User: The target is a VapC family toxin from a type II toxin-antitoxin system of Alphaproteobacteria.

Target sequence: MYFDGTTLITLLADPDRAAAALVGAHRRFTSPLAVIEVLAARPDAGVTEFLDAQGIELRDMPPAHRLVEFAQAEGGADVGRLLHGACAAYYEAEVFVLPPQV

Starting minibinder: MAALIASLIPGATEQANGLAAEARRKAEGGENSKKIRRQLRRQAKRFIRETIEPLEEELEEVLS

The two are predicted to dock like this:
Amino acid sequence: MYFDGTTLITLLADPDRAAAALVGAHRRFTSPLAVIEVLAARPDAGVTEFLDAQGIELRDMPPAHRLVEFAQAEGGADVGRLLHGACAAYYEAEVFVLPPQV
Amino acid sequence: MAALIASLIPGATEQANGLAAEARRKAEGGENSKKIRRQLRRQAKRFIRETIEPLEEELEEVLS
């Protein structure tokens, strides 16, 4: 399961929701891009500590040529969406979708 | 996808890997002071403004 930056920011802001939402998530990982997005949005949050506590692995960005290939196949101008999608695809993982609030 | 995108993405990935690794090293070394967190935030915001946003602008120009 790949966690993008928006998801990490939301989970950091709501620990009870995070605990409930992660119960069924396995093989959890994220990327440097997501960490950067958290650092920009939540500078006082312990993103590294959160990843360790939740068992979310930090993996490297895919090789650049694989990102280019993904962007060419998917298209669109939303670079964040393209790069997060490329991360999930490279590691052959599904993107974690946070369940809607009650 | 334009050749411009292919030329910009390698730099972006190297910068992203480096910044996240620095953040992890600082946290693991116990160097998680306000000064370090502020520096990391500044670097993260600069990366988004100077790397990600220009890529989006170029893509919109090519696709429009």

All structures and binding effects here come from computation, not measurement.

What happens when the binder changes N to H at position 17, R to M at position 37 and E to K at position 60?

Expert: Predicted affinity falls sharply, so the starting design remains the parent sequence. Binder N17 lies against target D60 and M61 and hydrogen bonds to the M61 backbone, while R37 and E60 only graze the target. Losing that bond may matter, but the variant has no reliable modelled placement to confirm it.

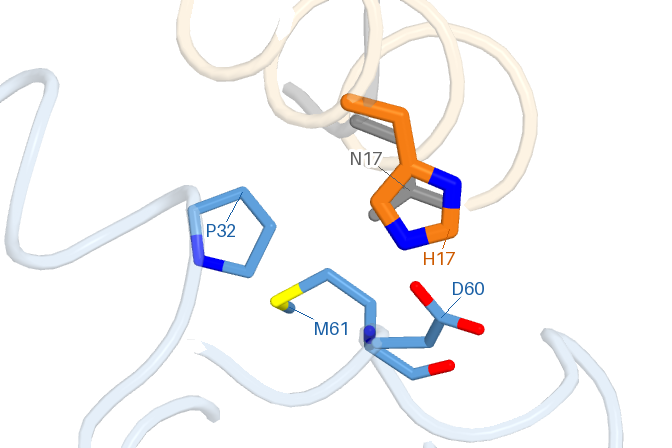
N to H at position 17 beside target P32, D60 and M61, with the old side chain gray, the new one orange and target residues blue. Each close-up shows one of several predicted models, with close polar atoms joined by dashes; the text counts only contacts that most of the models share.

User: What about T to W at position 13, K to W at position 45 and E to L at position 56?

Expert: This variant is far inferior by the score. In the parent sequence, T13 touches target M61, K45 touches target A40, and E56 hydrogen bonds to the backbone of target V79. Two bulky tryptophans may crowd the interface, and leucine has no polar side chain, though the new contacts are uncertain.

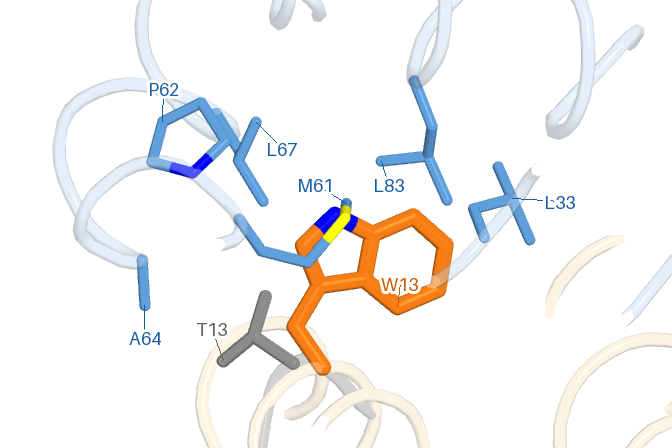
T to W at position 13, overlaid on the parent pose near target M61, P62, A64 and L67.

User: And A to L at position 20, R to I at position 24, E to R at position 56 and E to D at position 60?

Expert: Computed binding goes down steeply. Binder A20 fits against target P32 and V35, and binder R24 rests on target L58. Leucine could be too large for the alanine's space, but with four substitutions and no dependable complex, that is only an inference.

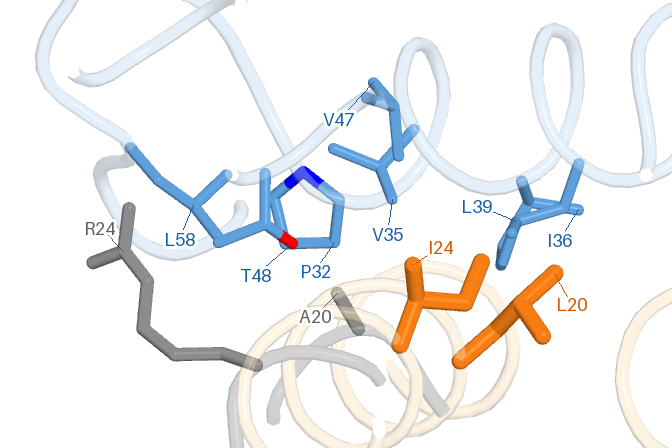
A to L at position 20 and R to I at position 24, overlaid on the parent pose near target P32, V35 and L58.

User: How do T to V at position 13 and I to F at position 48 fare?

Expert: Predicted affinity rises, and this becomes the parent sequence. In the binder's first helix, V13 meets target A64 where threonine met M61. In the second, I48 reached only target I36, whereas F48 spreads across target L33, I36, E37 and A40. Broader nonpolar coverage plausibly outweighs the lost contact between binder K45 and target A40, though neither substitution is tested alone.

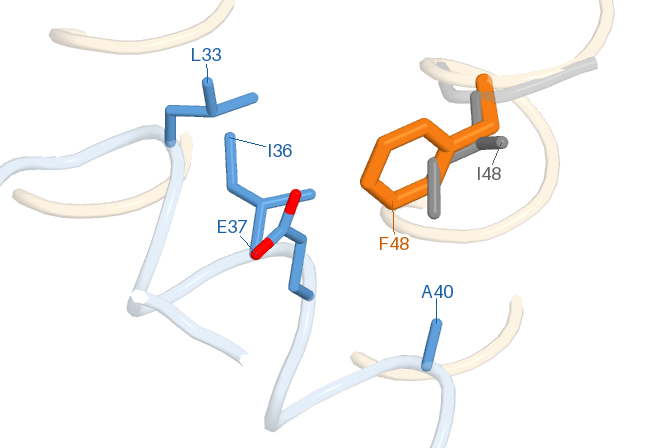
I to F at position 48, with target L33, I36, E37 and A40.

User: What follows from R to N at position 41, A to P at position 44, L to F at position 55 and L to A at position 59?

Expert: The set is predicted to be strongly deleterious. Binder R41 hydrogen bonds to the backbone of target A40, binder A44 sits against target I36, L39 and A40, and both leucines touch target V79. The variant cannot be placed with confidence. Proline may distort the second helix, and asparagine lacks arginine's reach.

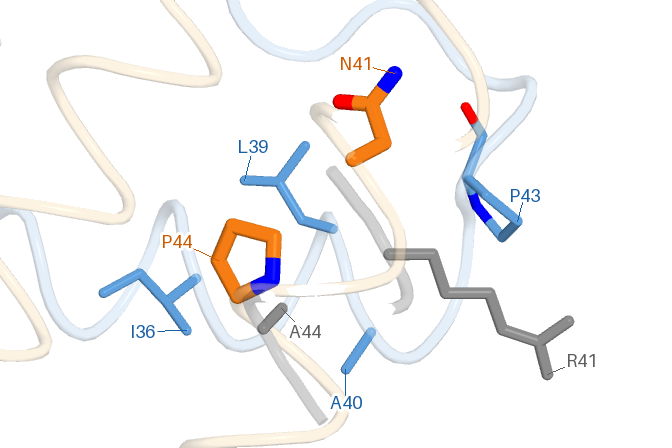
A to P at position 44 and R to N at position 41, overlaid on the parent pose by target I36, L39, A40 and P43.

User: Consider A to V at position 27, A to S at position 44, F to L at position 47 and E to Q at position 60.

Expert: By the score, that is much inferior. Binder A27 contacts target T48, while binder A44 and F47 share target I36. A polar serine and the loss of an aromatic ring might suit this nonpolar patch poorly, but no trustworthy arrangement emerges to show it.

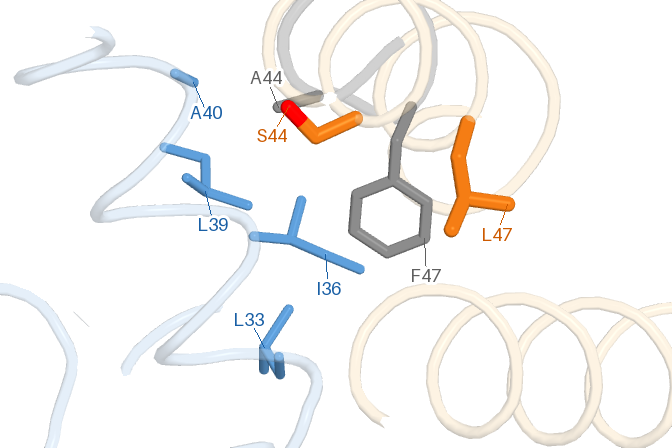
A to S at position 44 and F to L at position 47, with target L33, I36, L39 and A40.

User: What about A to F at position 6, A to W at position 16, R to L at position 41 and E to F at position 56?

Expert: Predicted affinity falls a long way. Binder A16 lightly brushes target P32, I36 and M61, where tryptophan may not fit. Leucine also cannot reproduce the hydrogen bond from binder R41 to target A40. Both explanations are tentative because the variant's placement is unresolved.

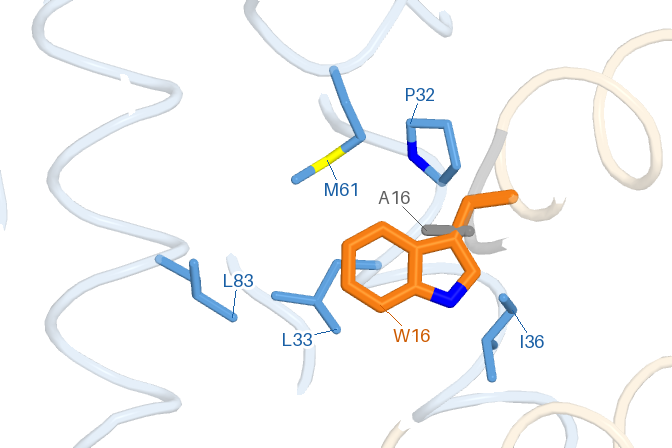
A to W at position 16 among target P32, L33, I36, M61 and L83.

User: And P to S at position 10, A to I at position 12, Q to S at position 15 and L to N at position 63?

Expert: Computed binding goes up, and all four enter the parent sequence. Binder I12 reaches target L83, where alanine had no steady contact. Binder N63 gives up leucine's contact with target A77 but hydrogen bonds to the backbone of target G76. Binder F47 and E60 also gain target L33 and A77, respectively. These additions may outweigh looser contacts at binder positions 6, 10 and 15.

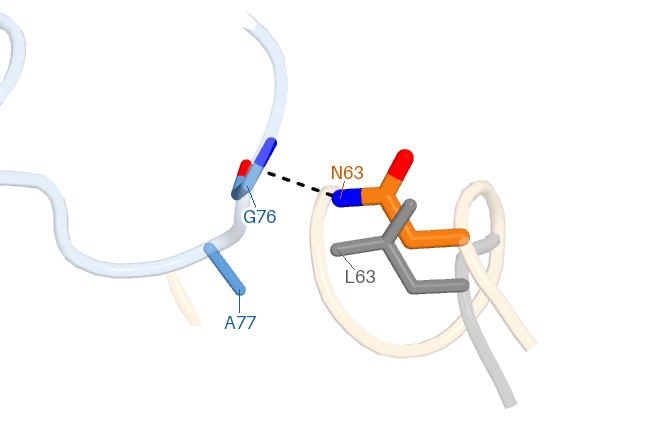
L to N at position 63 beside target G76 and A77.

User: How about I to T at position 9, V to T at position 13, R to M at position 24 and N to L at position 63?

Expert: Together they are predicted to be highly deleterious. Binder T9 still meets target A64, L67 and V68, but offers them less nonpolar surface. Binder T13 trades valine's packing against target M61 and A64 for a bond to the P62 backbone. Binder M24 adds target T48, while L63 loses the bond to target G76. Added polarity against a hydrophobic patch is one plausible cause.

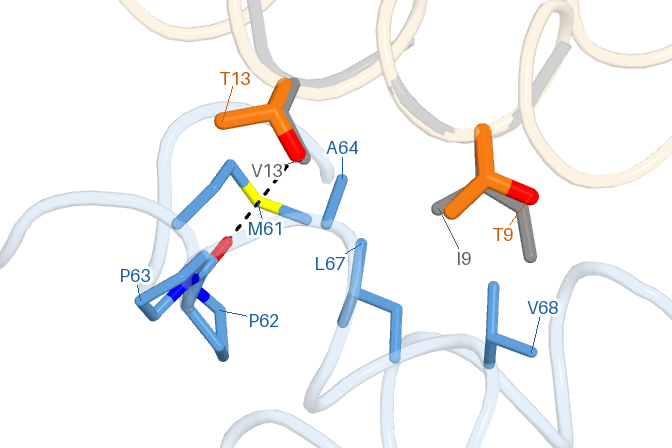
V to T at position 13 and I to T at position 9, with target M61, P62, A64, L67 and V68.

User: What comes of A to M at position 2, A to G at position 16, G to A at position 29 and E to R at position 57?

Expert: The variant is superior by the score and becomes the parent sequence. Binder M2 grazes target Q72, G16 keeps some of alanine's faint contacts, and positions 29 and 57 have no steady partner. Binder N17 regains target D60, while binder N32 loses its hydrogen bond to target E49. These shifts do not clearly explain the gain.

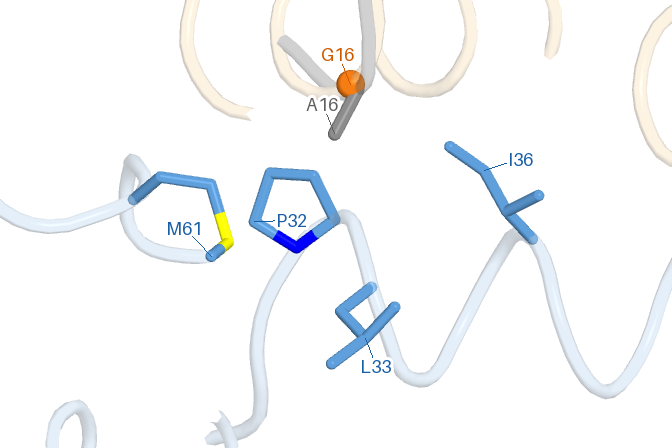
A to G at position 16, with target P32, L33, I36 and M61.

User: What about L to F at position 19, R to H at position 24 and L to V at position 40?

Expert: Computed binding goes far down. Binder F19 keeps target I36 and adds L39, and binder V40 still touches that same L39. Binder H24 retains target T48 but loses L58. Histidine's shorter reach may contribute, and the ring's extra contact at position 19 does not rescue the combination.

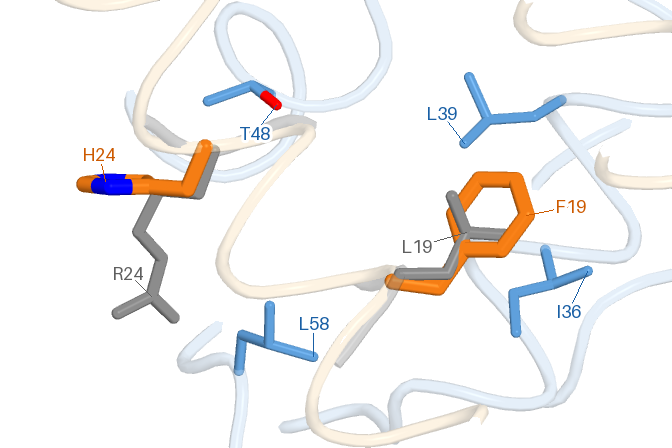
R to H at position 24 and L to F at position 19, with target I36, L39, T48 and L58.

User: And I to T at position 12, K to H at position 45, L to H at position 55 and E to D at position 56?

Expert: There is a large fall in predicted affinity. The parent sequence sets I12 against target L83, and L55 and E56 against target V79. More polar or shorter side chains would probably cover these hydrophobic residues less well, although the variant's own contacts cannot be read reliably.

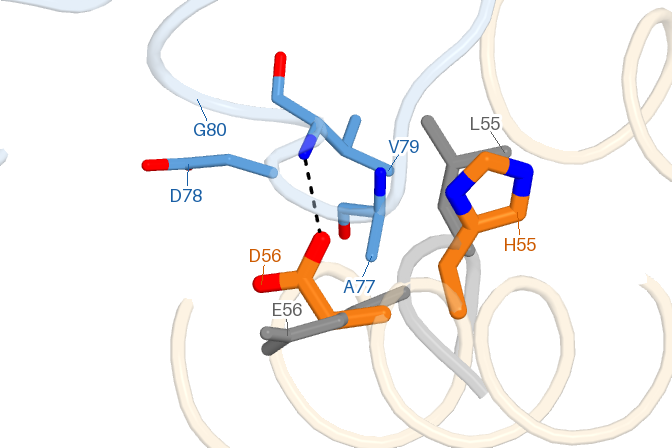
E to D at position 56 and L to H at position 55, by target A77, D78, V79 and G80.

User: How do L to V at position 19, A to V at position 27, R to M at position 37 and E to L at position 56 compare?

Expert: They leave the design far inferior by the score. The original binder residues contact target I36, T48, the P43 and D44 pair, and V79, respectively. No convincing complex is predicted for the variant. Valine favors helices less than leucine or alanine, and methionine removes a positive charge beside target D44, so either might contribute.

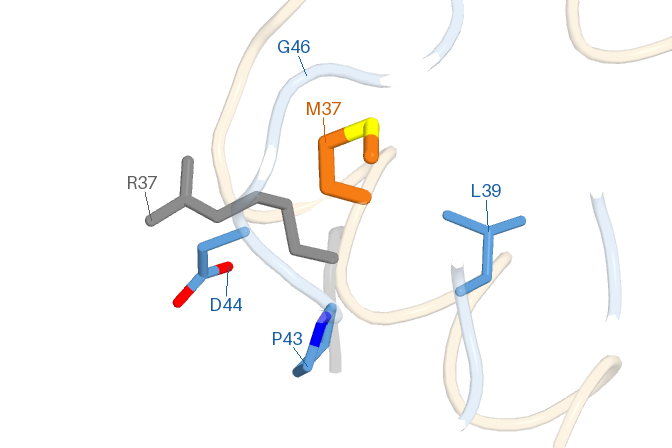
R to M at position 37 near target L39, P43, D44 and G46.

User: Take M to Y at position 2, N to Y at position 17, L to Q at position 19 and L to V at position 40.

Expert: Predicted affinity falls heavily, and the binder adopts a different pose. Binder Y17 has no steady contact, losing asparagine's bond to the target M61 backbone. Binder Q19 meets target E37 and A40, where leucine met I36. Removing these two anchors may be what lets the binder shift.

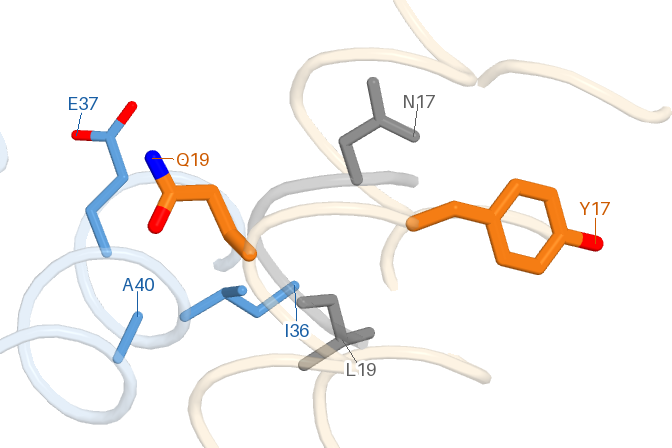
L to Q at position 19 and N to Y at position 17, with the old binder overlaid on the new pose by target I36, E37 and A40.

User: What happens with I to M at position 9, A to S at position 20, A to F at position 23 and A to D at position 27?

Expert: This is predicted to be severely deleterious. Binder M9 adds target L83, and binder F23 engages target V35, L39 and V47. However, binder S20, N17 and R24 lose target V35, D60 and T48, respectively. Binder D27 hydrogen bonds to target T48 but sits near the negative E49. Charge repulsion, or displacement by the new ring, could outweigh the additions.

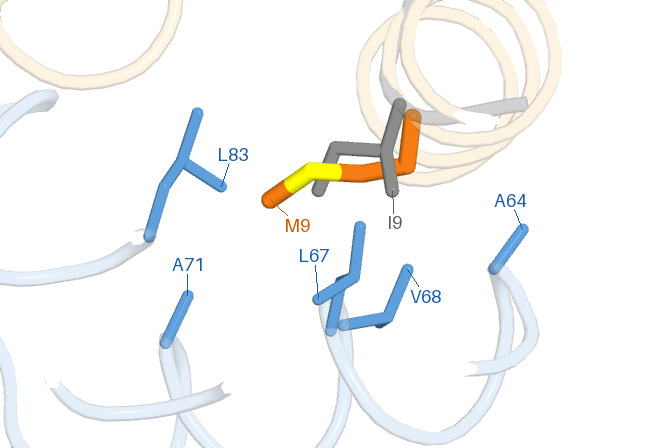
I to M at position 9, with target A64, L67, V68, A71 and L83.

User: And I to T at position 36 of the binder, F to M at position 48 and E to K at position 60?

Expert: The combination is predicted to be about neutral, so the parent sequence stays. Binder position 36 has no steady contact either way, and K60 keeps target A77. Binder M48 retains target E37 but loses I36 and A40. New contacts from binder K45 to target A40 and binder I52 to target L33 may compensate.

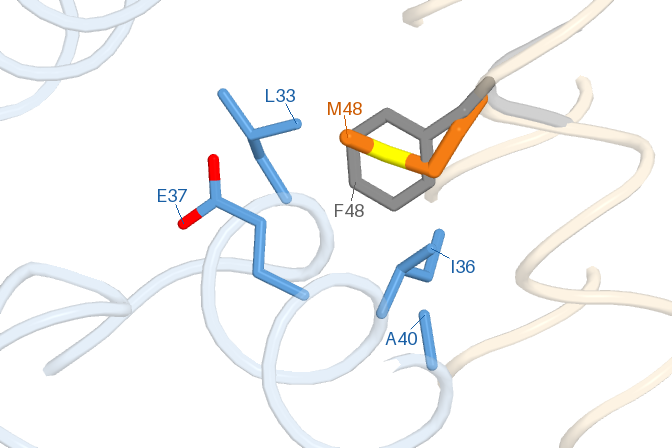
F to M at position 48, with target L33, I36, E37 and A40.

User: What about L to V at position 40, A to T at position 44 and E to Q at position 56?

Expert: Computed binding goes down markedly. Binder V40 keeps target L39, T44 adds target I36, and Q56 hydrogen bonds to the backbones of target A77 and V79. Yet on the first helix, binder N17, A20 and R24 lose target D60, V35 and T48, respectively. Local gains may come at the cost of seating the other helix.

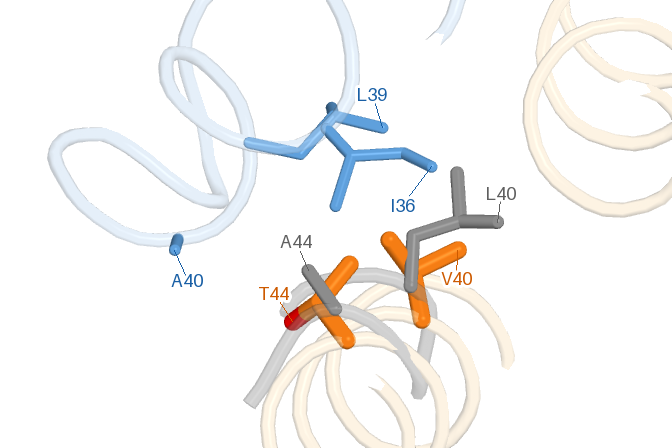
A to T at position 44 and L to V at position 40, with target I36, L39 and A40.

User: How do M to S at position 1, G to A at position 18 and K to L at position 45 fare?

Expert: They are predicted to be beneficial and join the parent sequence. Binder positions 1 and 18 make no steady contact before or after, and L45 only skims target A40, as lysine did. These contacts do not explain the gain, though replacing glycine with alanine may stabilize the first helix.

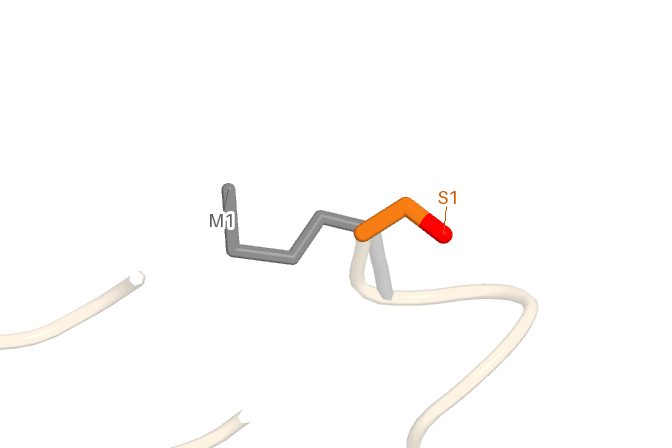
M to S at position 1, with no target residue near enough to draw.

User: Which design is best overall, and what does this target want from a binder?

Expert: The variant just described is best, far superior to the start by the score and with a confidently predicted interface.

Final sequence: SMALIASLISGIVESGNALAAEARRKAEAGENSKKIRRQLRRQALRFFRETIEPLERELEEVNS

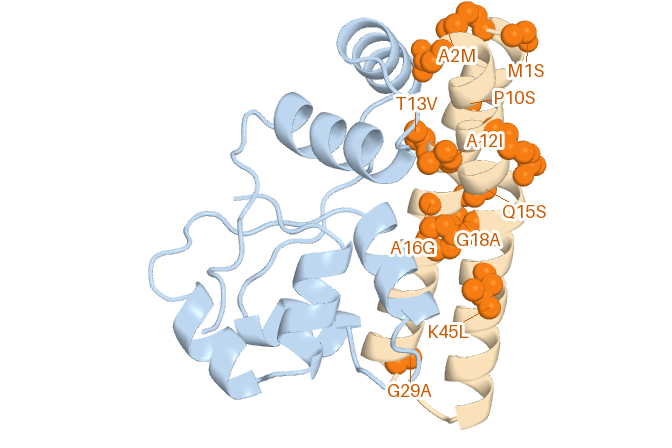
The whole final complex, with the target pale blue, the binder pale orange and side chains that differ from the start as orange spheres.

The predictions favor two helices with closely fitted nonpolar faces. On the first, binder I9, I12 and V13 cover target M61, A64, L67, V68 and L83, and binder L19 meets target I36. On the second, binder F47 and F48 cover the target helix from L33 to A40, with methionine tolerated at position 48 in one combination. Binder I52, L55 and E56 gather around target V79. Small alanines are favored at binder positions 20, 27 and 44, and a long arginine at 24 spans target T48 and L58.

Polar side chains are favored where they have specific partners. Binder N17, R41 and N63 hydrogen bond to the backbones of target M61, A40 and G76, respectively, and binder R37 forms a salt bridge with target D44.

The predictions argue against enlarging those alanines, making the hydrophobic anchors polar, putting proline within the second helix, placing a negative charge near target E49, or replacing binder L40 or E56. Because every variant combines substitutions, these are patterns and not isolated effects. Extra contacts at one position often accompany lower predicted affinity when established contacts are lost elsewhere.